# Shaping a minibinder for a PqqD family protein

The starting design is an 85-residue minibinder modelled against a PqqD family protein from Methylomarinovum.

Target sequence: MNRQQRYHIPDYVLFQQLENETVLLNLEDGYYYGLDDLGTRIWQMLKQGDSLGECLEWILENYEVSPEQAEKDLEALIRHMTEKGLIEPAGS

Starting binder: SKKKYSEEGNYLGLSLREDNEPMLLELEKRFLNPLIDDFEKVKDEPGKREELEKILDPMEKLLDIMGDNAPEGRKKYEEYKKILQ

Modelled complex:
């Protein structure tokens, strides 16, 4: 994991937050996605420019989880969102 | 105090849930109507053309996704385009 990596949200991704969920719509392909409360918090952190390292630290401060498991799960979420065109690397 | 992360190996909140068939009501309620509201808030303000154009772009793409199932939204979009001509 590159802990300094940051992301931005492409202009073709629409999102709305309702309570503890986020709904995402990729206007390029019409696919629709959801994030629950933890995923919503990570989405908000990425959108405001936080790095992967900052996201990981927030998870570890707020959840009872090992660093290894949190890193693995965060990497998986980032990979899935990237593959679906919901985020793009910033400054690469 | 910290929250439990998983009770049964479930990766709560870090999974991307893919909805295969969003209901048209969900698309209308969550995306189309807010875009209409955003346009309506600023349409009468002078000097806001670029902001209004940034609302129309995603609105058109959303209506294309919705197809024939949003005729009133398509009508609104066409009216808004005339405002910006």
């Amino acid at each position: 994991m590159n802990r300094q990596q940051r992301y931005h949200i492409p202009d073709y991704v629409l999102f709305q937050q309702l309570e503890n969920e986020t709904v995402l719509l990729n206007l390029e392909d019409g696919y629709y996605y959801g994030l629950d409360d933890l995923g919503t918090r990570i989405w908000q952190m990425l959108k405001q420019g936080d790095s992967l390292g900052e996201c990981l630290e927030w998870i570890l401060e707020n959840y009872e989880v090992s660093p290894e498991q949190a890193e693995k799960d965060l990497e998986a979420l980032i990979r899935h969102m990237t593959e679906k065109g919901l985020i793009e690397p910033a400054g690469s | 105090s910290k929250k439990k992360y998983s009770e049964e190996g479930n990766y709560l909140g870090l999974s991307l849930r893919e909805d295969n068939e969003p209901m048209l009501l969900e698309l209308e309620k969550r995306f189309l109507n807010p875009l209409i509201d955003d346009f309506e808030k600023v349409k009468d303000e002078p000097g806001k053309r670029e902001e209004l154009e940034k609302i129309l772009d995603p609105m058109e793409k959303l209506l294309d996704i919705m197809g024939d199932n949003a005729p009133e939204g398509r009508k609104k979009y066409e009216e808004y385009k005339k405002i910006l001509q």

The binder's strand pairs with the backbone of target Y32 and G34, placing binder L16 in a largely hydrophobic pocket. Its first helix lays F31 across the target's sheet, while its N-terminal loop runs beside target L60 to V65. All structures and effects on binding here come from computation, not experiment. Each trial makes replacements in the incumbent, the best design so far.

## Trial 1

What does K2Q/Y11R/L16P/F31H do?

Result: The variant is predicted to bind more weakly, and its placement is uncertain. Proline suits strands poorly and histidine is more polar than phenylalanine, so the hydrophobic contacts of binder L16 and F31 may both suffer.

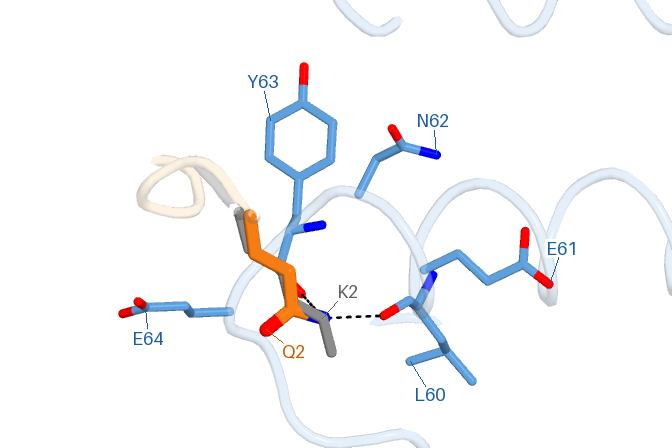
K2Q near target L60 to E64, with the old side chain gray, the new one orange and target residues blue. Throughout, dashed lines are the polar contacts of just the one model drawn; the description keeps to bonds found in a majority of the models.

## Trial 2

How does D19L/R30I fare?

Result: It is predicted to bind more tightly and becomes the incumbent. Binder L19 keeps the backbone hydrogen bond to target Y32 and adds packing against Y33. Binder I30 meets target Q16 and V23, where arginine met L18 and V23. Either replacement may help by removing charge from a mostly nonpolar surface.

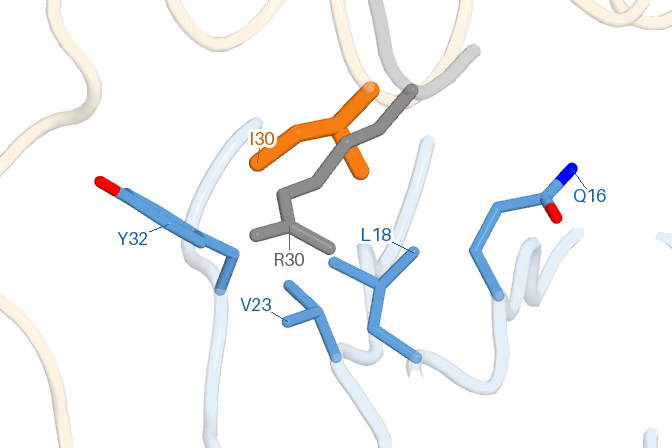
R30I beside target Q16, L18, V23 and Y32.

## Trial 3

What happens with F31V alone?

Result: Predicted binding is far weaker, with no reliable binding arrangement. The binder's phenylalanine spans target L14, F15, Q16, V23 and L25, a patch that valine is probably too small to cover.

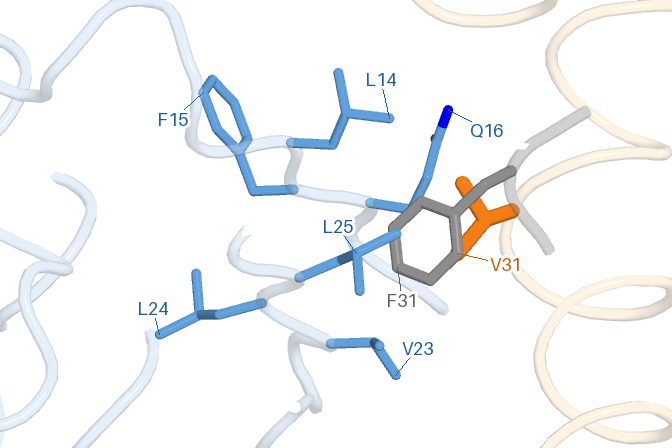
F31V with target L14 to Q16 and V23 to L25.

## Trial 4

What follows from K4V/S15D/E18Q/I30V?

Result: The set is predicted to destabilize the complex greatly, leaving its geometry unresolved. E18Q removes the charge behind a salt bridge to target K84, and I30V shortens a side chain resting on target Q16 and V23. Either could contribute.

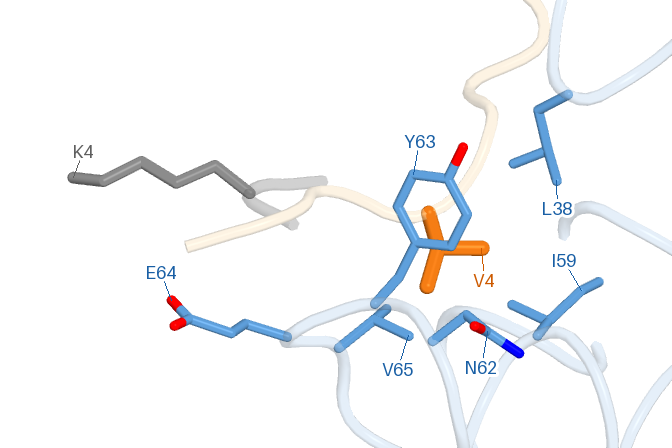
K4V, laid onto the earlier design's pose, near target N62 to V65.

## Trial 5

How does K4M/L14M/F31Y/L35M compare?

Result: It is a far poorer predicted binder and cannot be placed reliably. Tyrosine's hydroxyl may be hard to bury where binder F31 sits, and L14M may disturb packing against target L38, D73, L74 and L77.

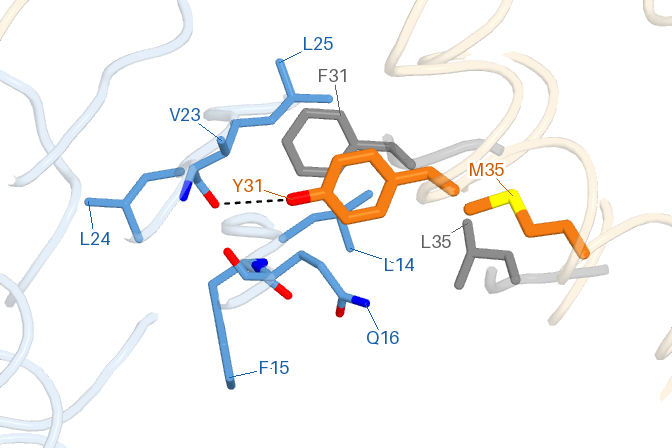
F31Y/L35M near target L14, F15, Q16 and V23.

## Trial 6

What is the effect of N10S/M23E/L27N/I30L?

Result: This design is predicted to bind better and is carried forward. Binder L30 reaches target L18 as well as Q16 and V23, suggesting that leucine's shape suits this patch. L27N gives up contact with target L25, and binder positions 10 and 23 make no lasting contact before or after. No replacement can be credited alone.

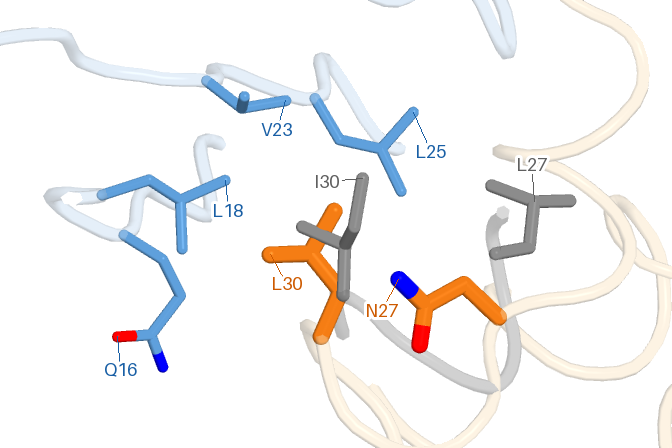
I30L/L27N with target Q16, L18, V23 and L25.

## Trial 7

What does Y11F/L19Y change?

Result: The pair is predicted to bind worse. Binder position 11 only grazes target D73 either way. Binder Y19 keeps its backbone bond to target Y32 but loses leucine's contact with V23, so the ring may fit less well. Binder E18 gains a salt bridge to target K84, evidently without compensating.

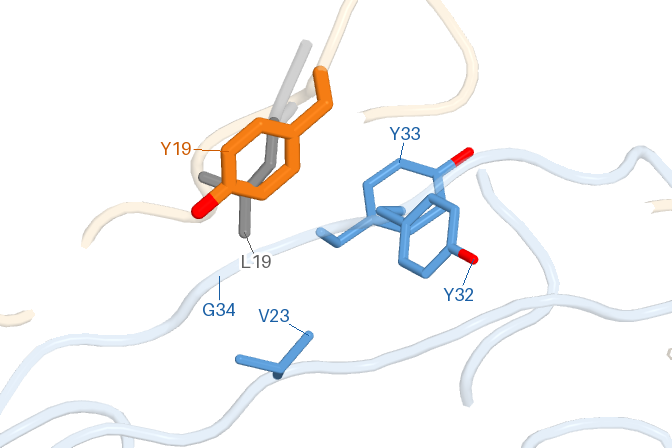
L19Y beside target V23, Y32, Y33 and G34.

## Trial 8

Where does K3Y/L12K/L30D/P58I lead?

Result: It is predicted to bind far more weakly. Binder position 3 loses its backbone pairing with target N62 and E64, and binder K2 its bond to target L60. Binder D30 retains target Q16 but leaves L18 and V23, nonpolar neighbours that probably suit a carboxylate poorly.

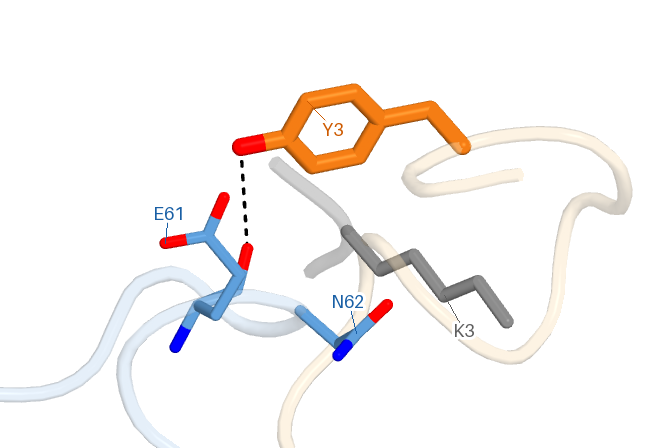
K3Y near target E61 and N62, with the old binder laid onto the new pose.

## Trial 9

What about Y5H/Y11A/L14Y/L30K?

Result: Much weaker binding is predicted, and no dependable pose emerges. In the incumbent, binder Y5 hydrogen-bonds to target D73, while binder Y5, L14 and L30 all supply hydrophobic packing. Disturbing these together plausibly explains the decline.

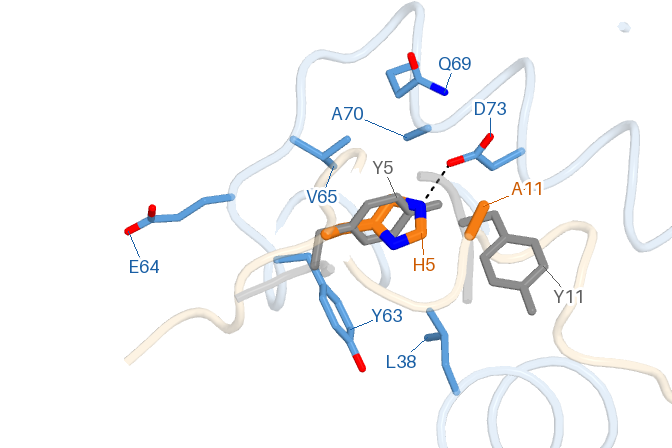
Y5H/Y11A near target L38, Y63, V65 and D73.

## Trial 10

How does L16V fare on its own?

Result: It is a poorer predicted binder. Leucine nestles among target Y33, L35, H80, M81, K84 and L86, whereas valine reaches only Y33. The shorter side chain appears to leave the pocket underfilled.

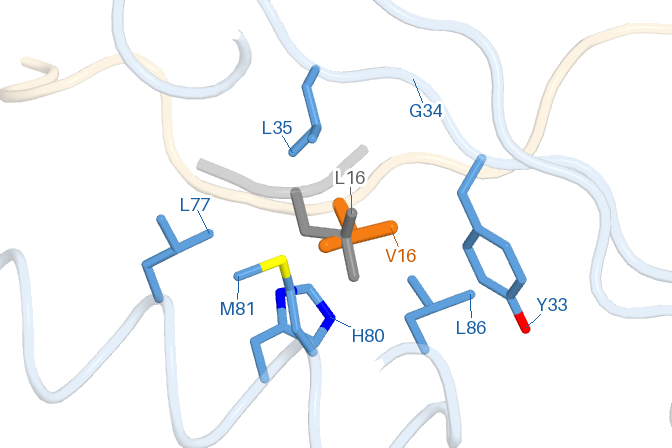
L16V with target Y33, L35, H80, M81 and L86.

## Trial 11

What does L14I/L30Q/P58K/K61Q do?

Result: The variant is predicted to bind far worse. Binder I14 loses leucine's contacts with target L38, I59 and D73, and binder Q30 keeps only target Q16. Binder K58 and Q61 both meet target L27, but the lost hydrophobic packing probably matters more.

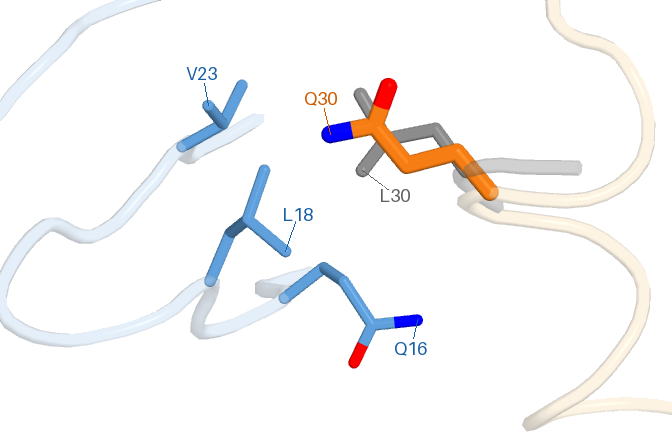
L30Q beside target Q16, L18 and V23.

## Trial 12

What happens with K2Y/L35Y?

Result: These replacements are predicted to destabilize the complex severely. Neither tyrosine holds a target contact, whereas binder K2 engaged target L60 to E64. Binder K3 and Y5 also lose contacts, suggesting that the N-terminal loop is displaced.

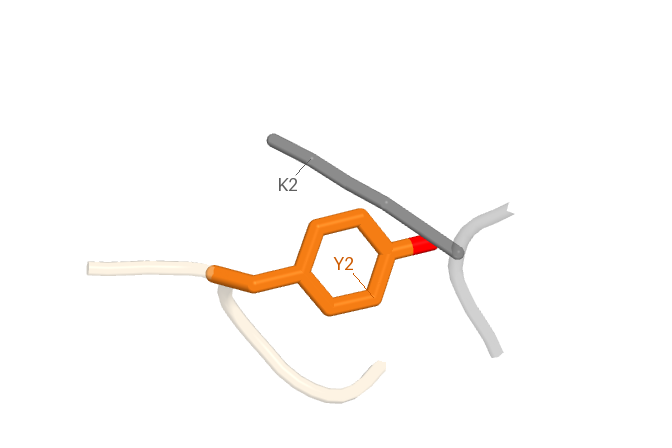
K2Y, with the old binder laid onto the new pose and no target residue close enough to draw.

## Trial 13

How does K2H/R17M/L24F/L30N compare?

Result: It is a much poorer predicted binder. Binder M17 preserves the backbone bond to target G34, but binder H2 merely brushes target N62. Binder F24 loses target Y32, and binder N30 loses target L18 and V23. Both the loop and the helix seem to loosen.

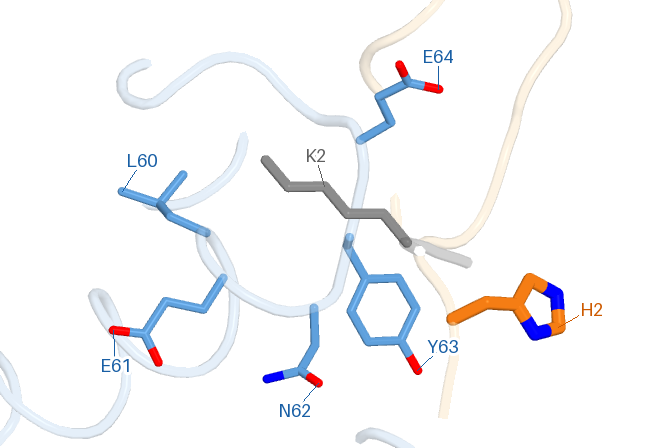
K2H near target L60 to E64.

## Trial 14

What is the effect of L24P alone?

Result: Proline is predicted to stabilize the complex, making this the incumbent. Binder position 24 gives up target Y32, but binder E21 and P22 now lie against that ring, and binder R17 gains a salt bridge to target E21. Proline may act indirectly, restricting the backbone early in the first helix and repositioning the preceding loop.

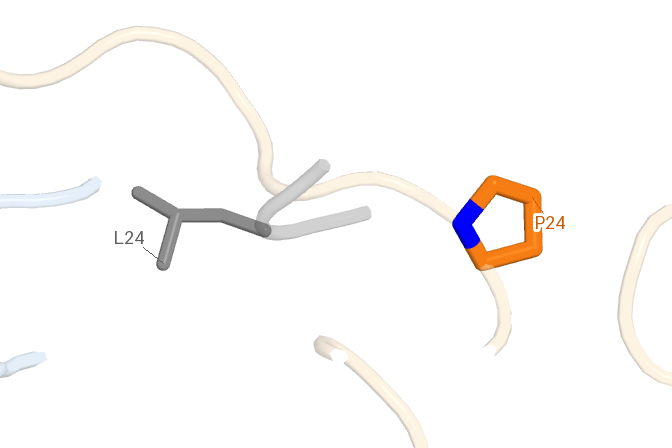
L24P, with the old binder laid onto the new pose and no target residue near enough to show.

## Trial 15

What does G13A change?

Result: Predicted binding is essentially unchanged, so the incumbent stays. Alanine rests against target D73 and its backbone hydrogen-bonds to target H80, both of which glycine only skimmed. The contacts do not explain the lack of gain.

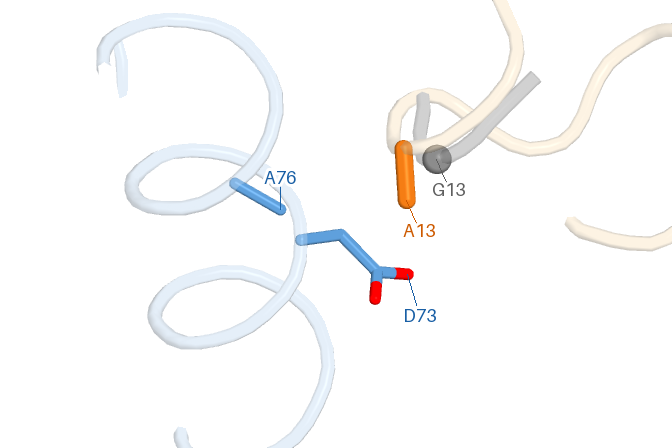
G13A beside target D73 and A76.

## Trial 16

What follows from G13T/E18L/E21Q/N27R?

Result: The variant is predicted to bind more weakly. E18L trades the salt bridge to target K84 for packing against target Y31, possibly a poor exchange. Binder Q21 and R27 still meet target Y32, while binder L14 takes over target L38 and D73 from binder L12, so a loop shift may also contribute.

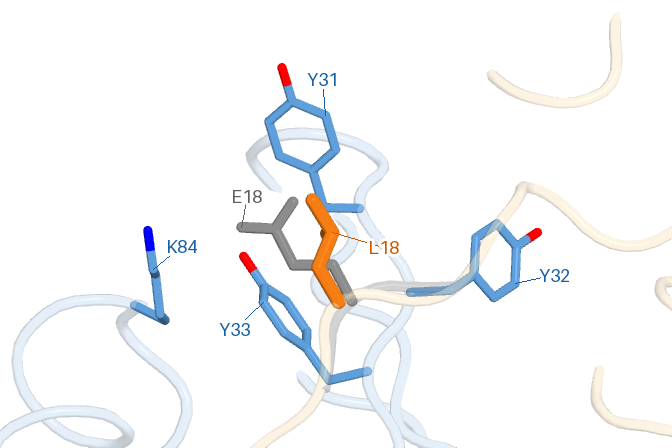
E18L with target Y31, Y32, Y33 and K84.

## Trial 17

How does L19M fare?

Result: It is predicted to bind about as well, and leucine is kept. Methionine preserves the backbone bond to target Y32 and the packing along Y32 to G34, adding target V23. Either nonpolar side chain seems adequate here.

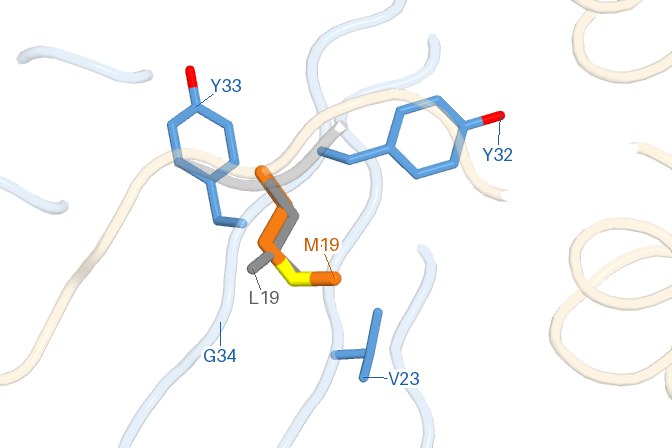
L19M beside target V23, Y32, Y33 and G34.

## What does this target want from a binder?

The best design comes from trial 14. It carries N10S/D19L/M23E/L24P/L27N/R30L and is predicted to bind far more tightly than the start, with a confidently modelled interface.

Final binder: SKKKYSEEGSYLGLSLRELNEPEPLENEKLFLNPLIDDFEKVKDEPGKREELEKILDPMEKLLDIMGDNAPEGRKKYEEYKKILQ

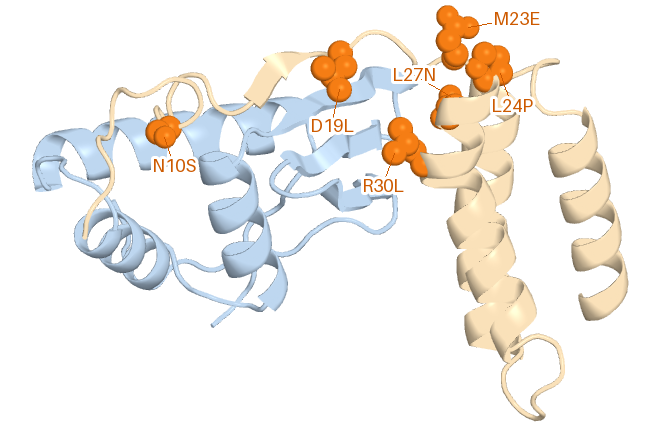
The final complex, with the target pale blue, the binder pale orange and side chains that differ from the start as orange spheres.

The predictions favor a binder strand paired with target Y32 and G34, supported by well-fitted hydrophobic side chains. Single replacements give the clearest evidence: binder F31 covers the target's sheet, binder L16 fills the pocket by target M81, and valine is poorer at both. Binder position 19 accepts leucine or methionine, and proline at 24 helps without a lasting contact of its own.

Less certainly, since these positions changed alongside others, the predictions favor binder L30 against target L18, binder E18 opposite target K84, and a loop leucine, finally L12, against target L38. They also favor keeping binder K2, K3 and Y5 along the target loop around Y63. The changes to avoid appear to be shrinking the hydrophobic anchors, making binder position 30 polar or charged, and putting rings at binder positions 2 or 3.